Substitutions in a minibinder against a Gemmatimonadota Tat protein

The target is a protein from a Gemmatimonadota bacterium, annotated as transcriptional initiation protein Tat. The sequence used here may be a single domain of it.

Target sequence: MGASAALAGLNASQLAALFESGASRKPSRMFFTSQQRETIEALSELIIPTTDTPGAITAGVPEFIELIVAEWYDTEDRERFMLGLTEVDERTQALAGVVFSQSEADTQTEILSALETEGQARIMSEEDPPTPFFQQFRGLVLSGYYSSEIGLRQELLYQPIPGRFDGCVDVSEVTRPVSDGN

The site is a largely helical surface, bordered by loops, where residues near the target's N-terminus meet others from much later in the chain. The binder is a 92-residue miniprotein.

Starting binder: SQLQLLFFLIFYILEQLVLKGDKVLKKDEKEVRKVLKNTPFDIKVESDKDNYTITVYDNKTGEKLMVMKLKKSSSLEQMDASVVAEFKKYMQ

Here is the predicted structure of the unmutated complex.
Amino acid sequence: MGASAALAGLNASQLAALFESGASRKPSRMFFTSQQRETIEALSELIIPTTDTPGAITAGVPEFIELIVAEWYDTEDRERFMLGLTEVDERTQALAGVVFSQSEADTQTEILSALETEGQARIMSEEDPPTPFFQQFRGLVLSGYYSSEIGLRQELLYQPIPGRFDGCVDVSEVTRPVSDGN
Amino acid sequence: SQLQLLFFLIFYILEQLVLKGDKVLKKDEKEVRKVLKNTPFDIKVESDKDNYTITVYDNKTGEKLMVMKLKKSSSLEQMDASVVAEFKKYMQ
């Protein structure tokens, strides 16, 4: 358990069990406070927003995150996640006088960009650090979304030139997928 | 399902490649292969000047099941779309 490098902080057994047929994608008990849930919802939707396709909230990502953090993480990974979540609201309060879910989109983007930059700096400067909060959170959001039925069905909706998947995409001539989260 | 686990792990590898480049590629591959040990899947991640290549094998027979060749100049969104397309082909 302790030094597991499994994705999202889960070991191999937990990952295999998480994806077994019939496994619940929702927590069995309430774990997050209302404010923590609102912050998680706002963060999740900023990363995969609702457009003409469903966003992270509709795909059940906040419930998936609660399941993982409350019921699958070990104590060390859970505590690290909860500290990171608290820091999001503390930074937002310091910058804008309100918690993350009540702040403006520009403030939310500024907070996330700072956390991403700081996390990347740690990854580059430290030997095998724990995954920084933003990188960890984004991984949970994308994993929860793309493992949902909604995510699997919707991800190809906005590729206007399908024959150009070799990676030589000229951005001046191709509309990007609808995500604002570049 | 073990296919969803595989998808989750490939997505994790993509994030690490985008975040860390080649710096920790072998380490991340090793961790993913540990998770896949008791599944029917194995992977190999390769890097050259212009591309990452993720190949999924049948763990028992060695047969190539999926090959994802991803340009390093691509955005994460473009790489994600390529992976999803390959999974969709495999599921058919």

At the outset, the binder's first helix makes most of the contacts. Binder Q4, L5 and F8 gather around target F19, binder F7 lies against target Y146, and binder L19 reaches target Q135. From the second helix, binder V35 rests on target A12 and L15.

All structures and binding effects described here are computed, and none is measured. Each round alters the template, meaning the best design so far, and is judged against it. Substitutions always refer to the binder.

1. In silico, the affinity of F11→Y is on par with the template's. This first-helix phenylalanine only grazes target S143, and tyrosine adds a hydroxyl to the same ring. The variant has no reliable pose, so whether the hydroxyl finds a partner is unknown. The template is unchanged.

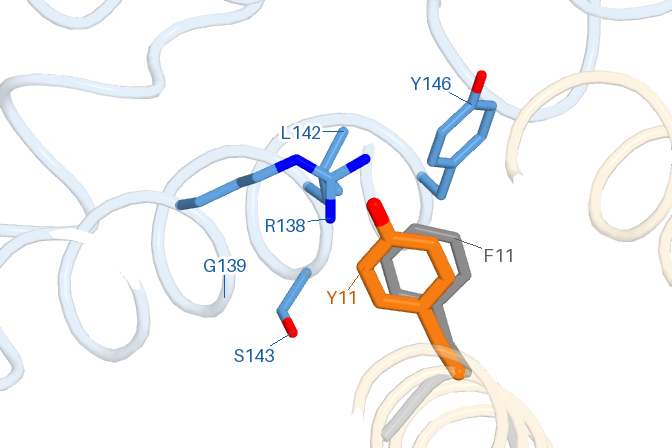
F11→Y, with the variant laid onto the earlier pose near target L142, S143 and Y146; in the close-ups, old side chains are gray, new ones orange and target residues blue. Each close-up shows one of several predicted models, with close polar atoms joined by dashes; the discussion ignores those that don't recur across predictions.

2. In models of the complex, S75→E/L76→Q/Q78→L/S82→R binds less favorably than the template. These positions lie in or just before the third helix, and only L76 touches the target, lightly, at R138. The variant cannot be placed with confidence. Such sparse contacts do not explain the decline, and the set is discarded.

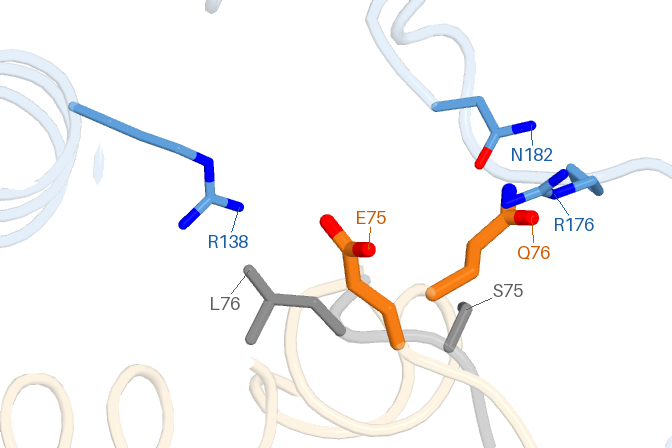
S75→E and L76→Q, with the variant laid onto the earlier pose near target R138, R176 and N182.

3. Under V35→K, predicted affinity holds steady. Valine sits against target A12 and L15, a small nonpolar patch, whereas lysine lies against target W72 in a different pose. The long, charged side chain may suit the original patch poorly, but the new arrangement offers no advantage, and valine stays.

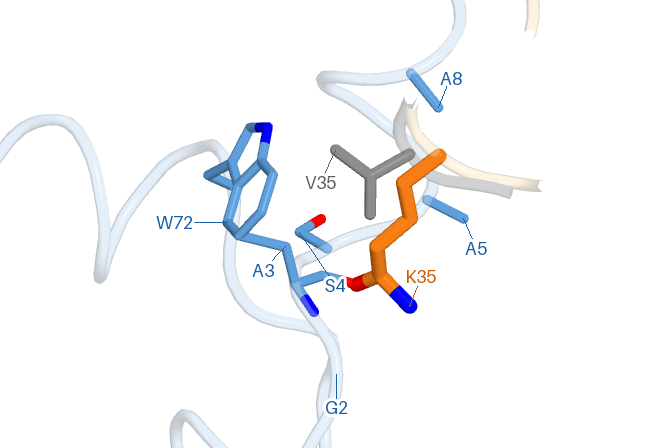
V35→K, with the old binder laid onto the new pose near target A5, A8 and W72.

4. Consider K20→R, which is predicted to improve binding. Lysine at this first-helix position has no lasting partner. Arginine forms a salt bridge with target D128 and hydrogen bonds to target T131 and the backbone of P129. The charge is unchanged, so the gain probably comes from the guanidinium group, whose spread of donors can engage several acceptors along a loop. The pose also shifts, bringing binder F7, F11 and L19 against target L156, S143 and I123, respectively. This variant becomes the template.

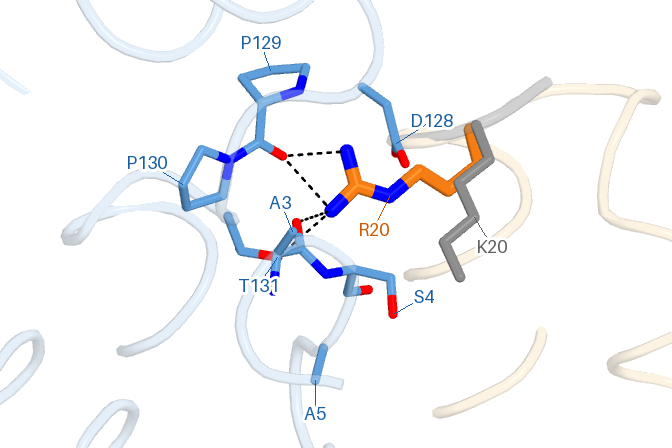
K20→R, with the old binder laid onto the new pose near target D128, P129 and T131.

5. L3→I/E15→F yields a binder expected to grip the target less firmly than the template does. In the first helix, L3 rests on target L152, a contact isoleucine does not keep. Phenylalanine replaces the faint contacts of E15 with packing on target A6, L7 and G139. The shifted pose gains contacts near the target's N-terminus, but binder S1 and L5 lose target F19, and binder F8 loses target F64. Those losses may outweigh the gains. Neither substitution is kept.

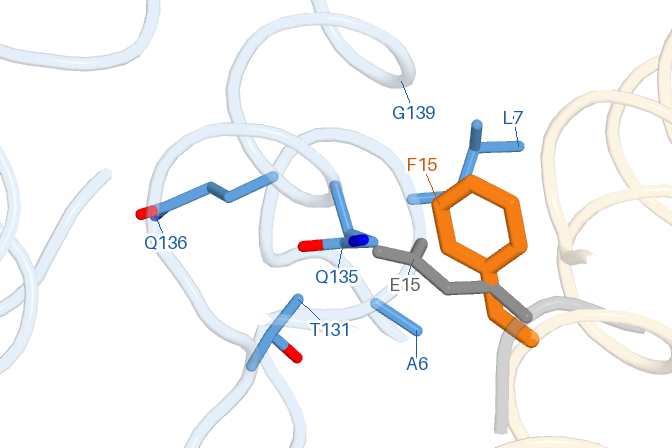
E15→F, shown with target A6, L7, Q135 and G139.

6. What Q4→N/L5→Q does to predicted binding is weaken it severely. Binder Q4 lies against target F19, S147 and L152 and hydrogen bonds to the S147 backbone, while binder L5 covers target A16 and F19. No dependable pose emerges for the variant. Asparagine may be too short for the hydrogen bond, and glutamine too polar for the hydrophobic patch, though their effects cannot be separated. The template stands.

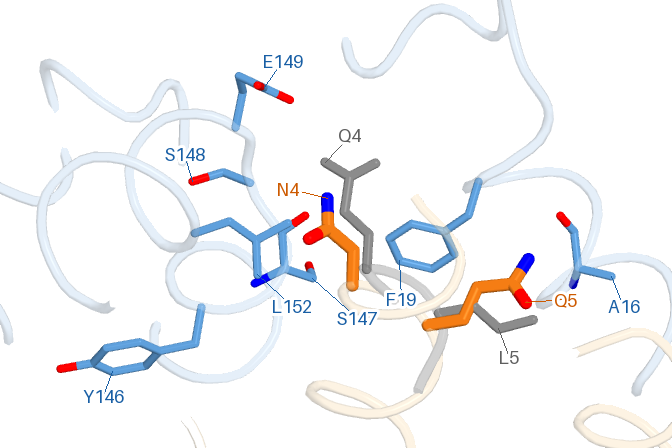
Q4→N and L5→Q, with the variant laid onto the earlier pose near target A16, F19, S147 and L152.

7. Computed affinity for L9→Y/Y12→F/L19→A/V35→R falls far below the template's. Binder L9 brushes target L15, Y12 rests on target L7, L19 fits against target I123, T131 and Q135, and V35 meets target A12 and L15. The variant's pose is uncertain. Trimming L19 to alanine plausibly removes useful packing, but no single substitution can be blamed, and all are dropped.

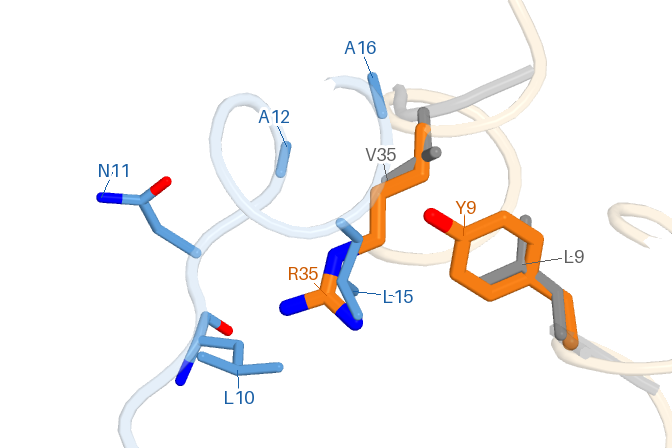
V35→R and L9→Y, with the variant laid onto the earlier pose near target N11, A12 and L15.

8. In the modelled complex, K88→R binds less favorably than the template. This third-helix lysine lies against target L156, and the arginine variant has no trustworthy pose. The exchange is the same as in round 4, but a guanidinium may have less to offer beside a leucine than beside a loop rich in acceptors. Lysine is retained.

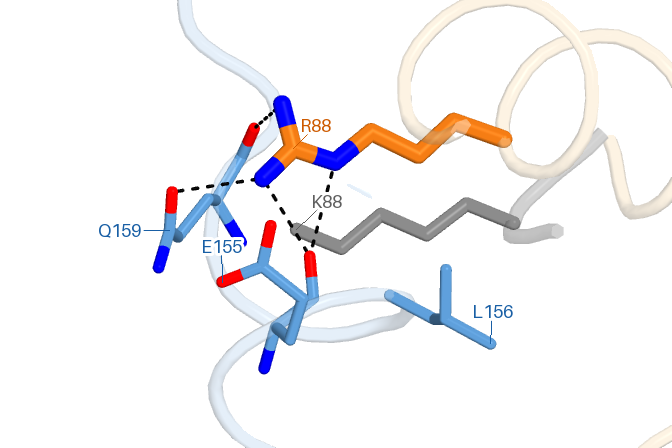
K88→R, shown with target E155, L156 and Q159.

9. Under V18→H, predicted affinity goes down. This first-helix valine makes no persistent target contact, and the histidine variant cannot be positioned reliably. The contacts leave the decline unexplained, and the template stays as it is.

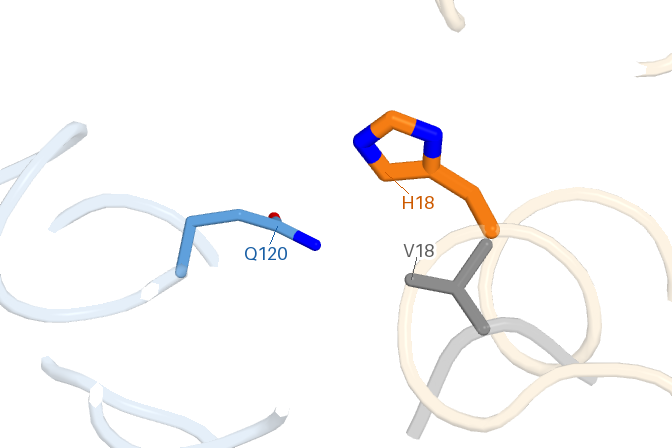
V18→H, shown with target Q120.

10. Consider F8→M/Y12→D/S74→A/D80→Y, which tends to improve binding in the models. Flexible methionine keeps the phenylalanine's contacts with target F19 and S143 and adds S147, while leaving L7, L15 and F64. Binder D12 stays against target L7, as tyrosine did, and adds a hydrogen bond to its backbone and contact with target A6. In the third helix, Y80 gives up the aspartate's salt bridge to target R138 but extends its packing from target L142 to Y146. Loop position 74 has no stable target contact either way. The pose shifts, and binder L3, Q4 and F7 gain target Q154, G151 and S147 as some other contacts lapse. The credit belongs to the set, which becomes the template.

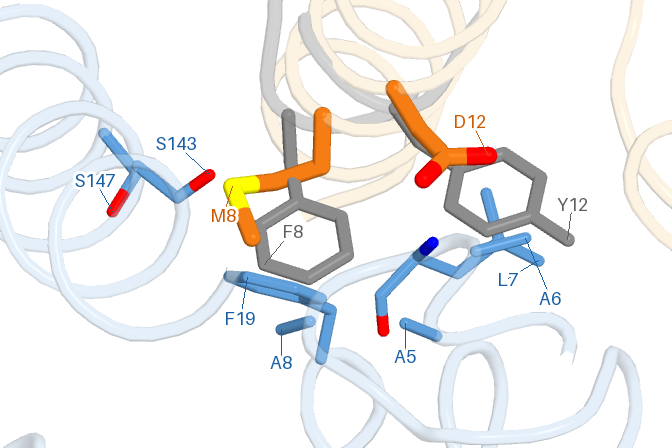
F8→M and Y12→D, shown with target A6, L7, F19, S143 and S147.

11. S1→L/K88→N yields a binder predicted to grip far less firmly than the template. The terminal serine makes a backbone-to-backbone hydrogen bond with target F19 and also bonds to target Q154, whereas leucine merely rests on target E20. Binder K88, by now in a salt bridge with target E149, gives way to a short, neutral asparagine that skims target L156. The pose moves, and the new contacts of binder L3, Q4 and F7 disappear. Losing polar anchors in separate parts of the binder is a likely cause. Both substitutions are rejected.

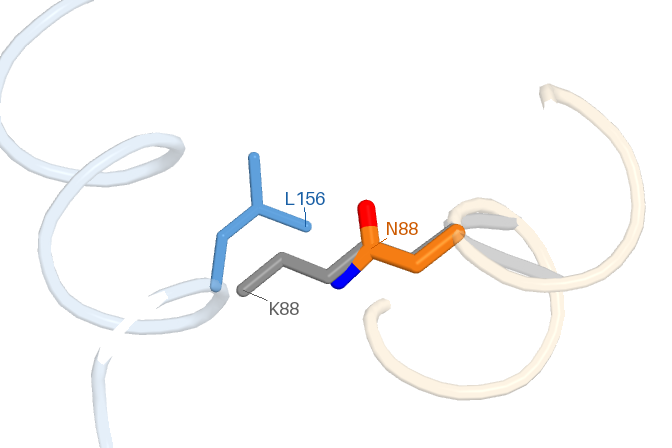
K88→N, with the old binder laid onto the new pose near target L156.

12. The computed effect of F7→L/R20→E is to weaken binding. Leucine keeps the phenylalanine's contacts with target Y146 and I150 but loses S147. Glutamate keeps none of the arginine's contacts with target I123, D128, P129 and T131. A negative charge near D128 is the natural suspect, although the smaller side chain at position 7 may contribute. The pair is set aside.

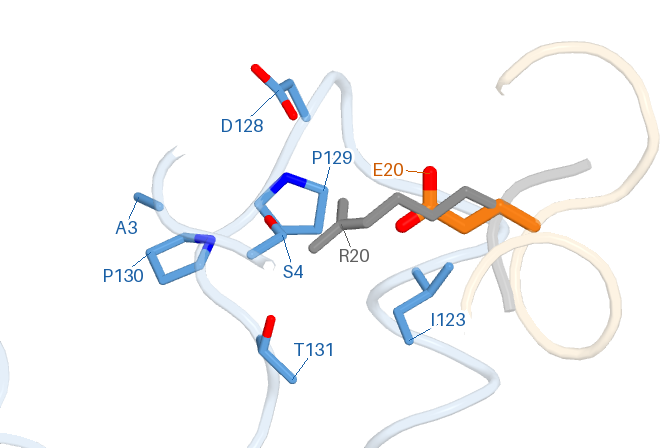
R20→E, shown with target I123, D128, P129 and T131.

13. In silico, E15→Y improves affinity over the template. Glutamate only skirts target Q135 and G139. Tyrosine packs against both and hydrogen bonds to the Q135 backbone. Glycine, lacking a side chain, presumably leaves room for a ring on the target helix. Phenylalanine also reaches G139 in round 5 but cannot make this bond, so the hydroxyl may matter, though that round has another template and an accompanying substitution. As the pose adjusts, binder V35 gains target L15, while binder L3 and Q4 lose target Q154 and G151. Y15 joins the template.

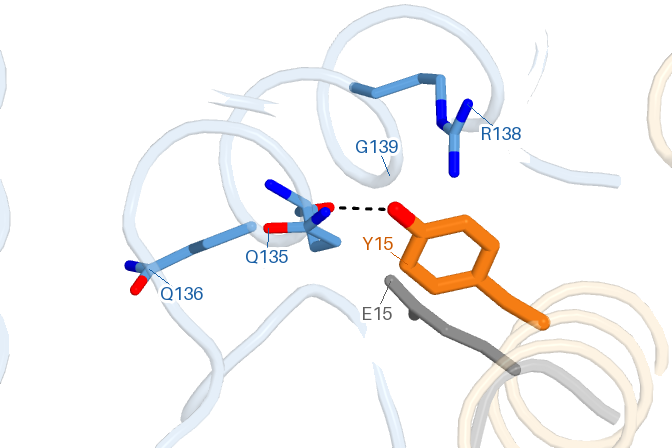
E15→Y, shown with target Q135, Q136, R138 and G139.

14. In the predicted complex, Q16→I/R20→Y binds less favorably than the template. Isoleucine trades the glutamine's slight contact with target A5 for packing on target A3. Tyrosine lies against target A3 and I123 and still bonds to T131, but the arginine's links to target D128 and P129 are gone. In the shifted pose, binder K27 also loses its salt bridge to D128, and binder K34 and V35 lose target A12 and L15. As in round 12, the result suggests that this loop prefers a cation. Neither change is adopted.

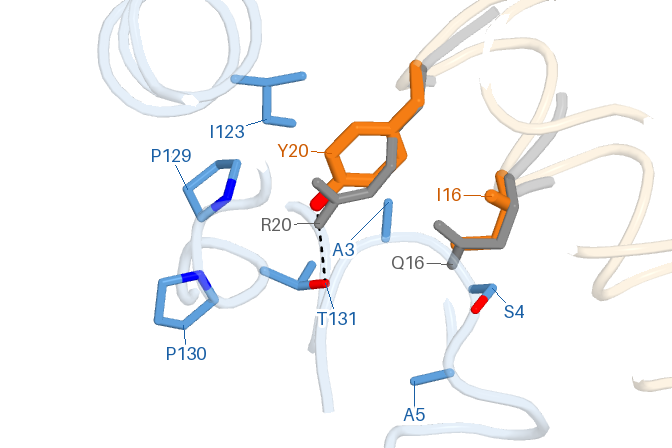
R20→Y and Q16→I, shown with target A3, I123, P129 and T131.

15. Under F11→T/V18→H, predicted affinity goes up. Threonine gives up the phenylalanine's contact with target Y146 and finds no steady replacement. Histidine, unlike valine, just reaches target R138. The clearer gains lie elsewhere in a shifted pose: binder Y15 now packs on R138 and bonds to the target G139 backbone, and binder K27 packs on target D128, although binder M91 leaves target R153. Removing the ring at position 11 may let Y15, one turn away, settle more closely. V18→H alone is unfavorable on an earlier template, so its contribution here is uncertain. Both are carried forward.

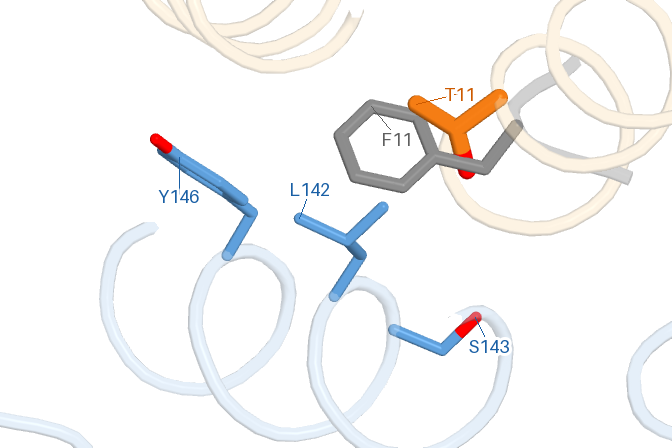
F11→T, shown with target L142, S143 and Y146.

The best design overall is that of round 15, which carries F8→M/F11→T/Y12→D/E15→Y/V18→H/K20→R/S74→A/D80→Y. It is predicted to bind far better than the starting design, and its interface is modelled with confidence.

Final binder: SQLQLLFMLITDILYQLHLRGDKVLKKDEKEVRKVLKNTPFDIKVESDKDNYTITVYDNKTGEKLMVMKLKKSASLEQMYASVVAEFKKYMQ

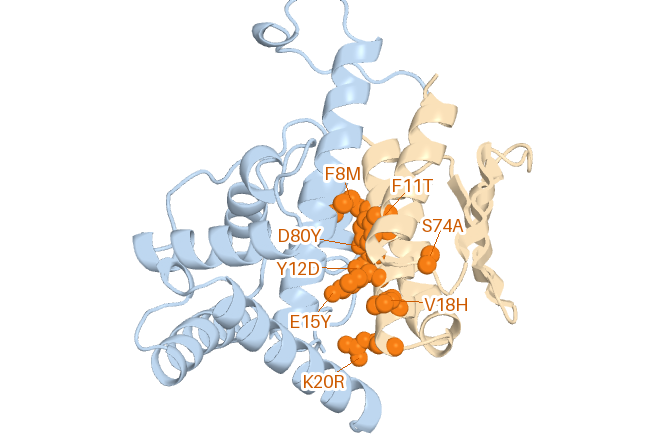
The whole final complex, with the target pale blue, the binder pale orange and side chains that differ from the start as orange spheres.

The predictions favor a binder whose first helix combines nonpolar packing with well-placed hydrogen bonds. At one end, binder S1, Q4, L5 and M8 surround target F19, and binder F7 covers target Y146 and I150. Farther along, binder D12 bonds to the target L7 backbone, and binder L19 supplies aliphatic bulk against target I123 and Q135. The best-supported choices, each tested alone, are tyrosine at binder position 15, against target Q135 and G139, and arginine at position 20, facing the target's D128–T131 loop. The other helices add support, with binder K27 at target D128, V35 at target A12 and L15, and Y80 at target L142 and Y146. Binder position 11 does not need a ring.

The predictions disfavor arginine or asparagine in place of binder K88. They also disfavor variants that remove R20, replace S1 with leucine, shorten Q4, make L5 polar or trim L19. Apart from K88→R, these changes all come in combinations, so the warnings are less certain for any one residue.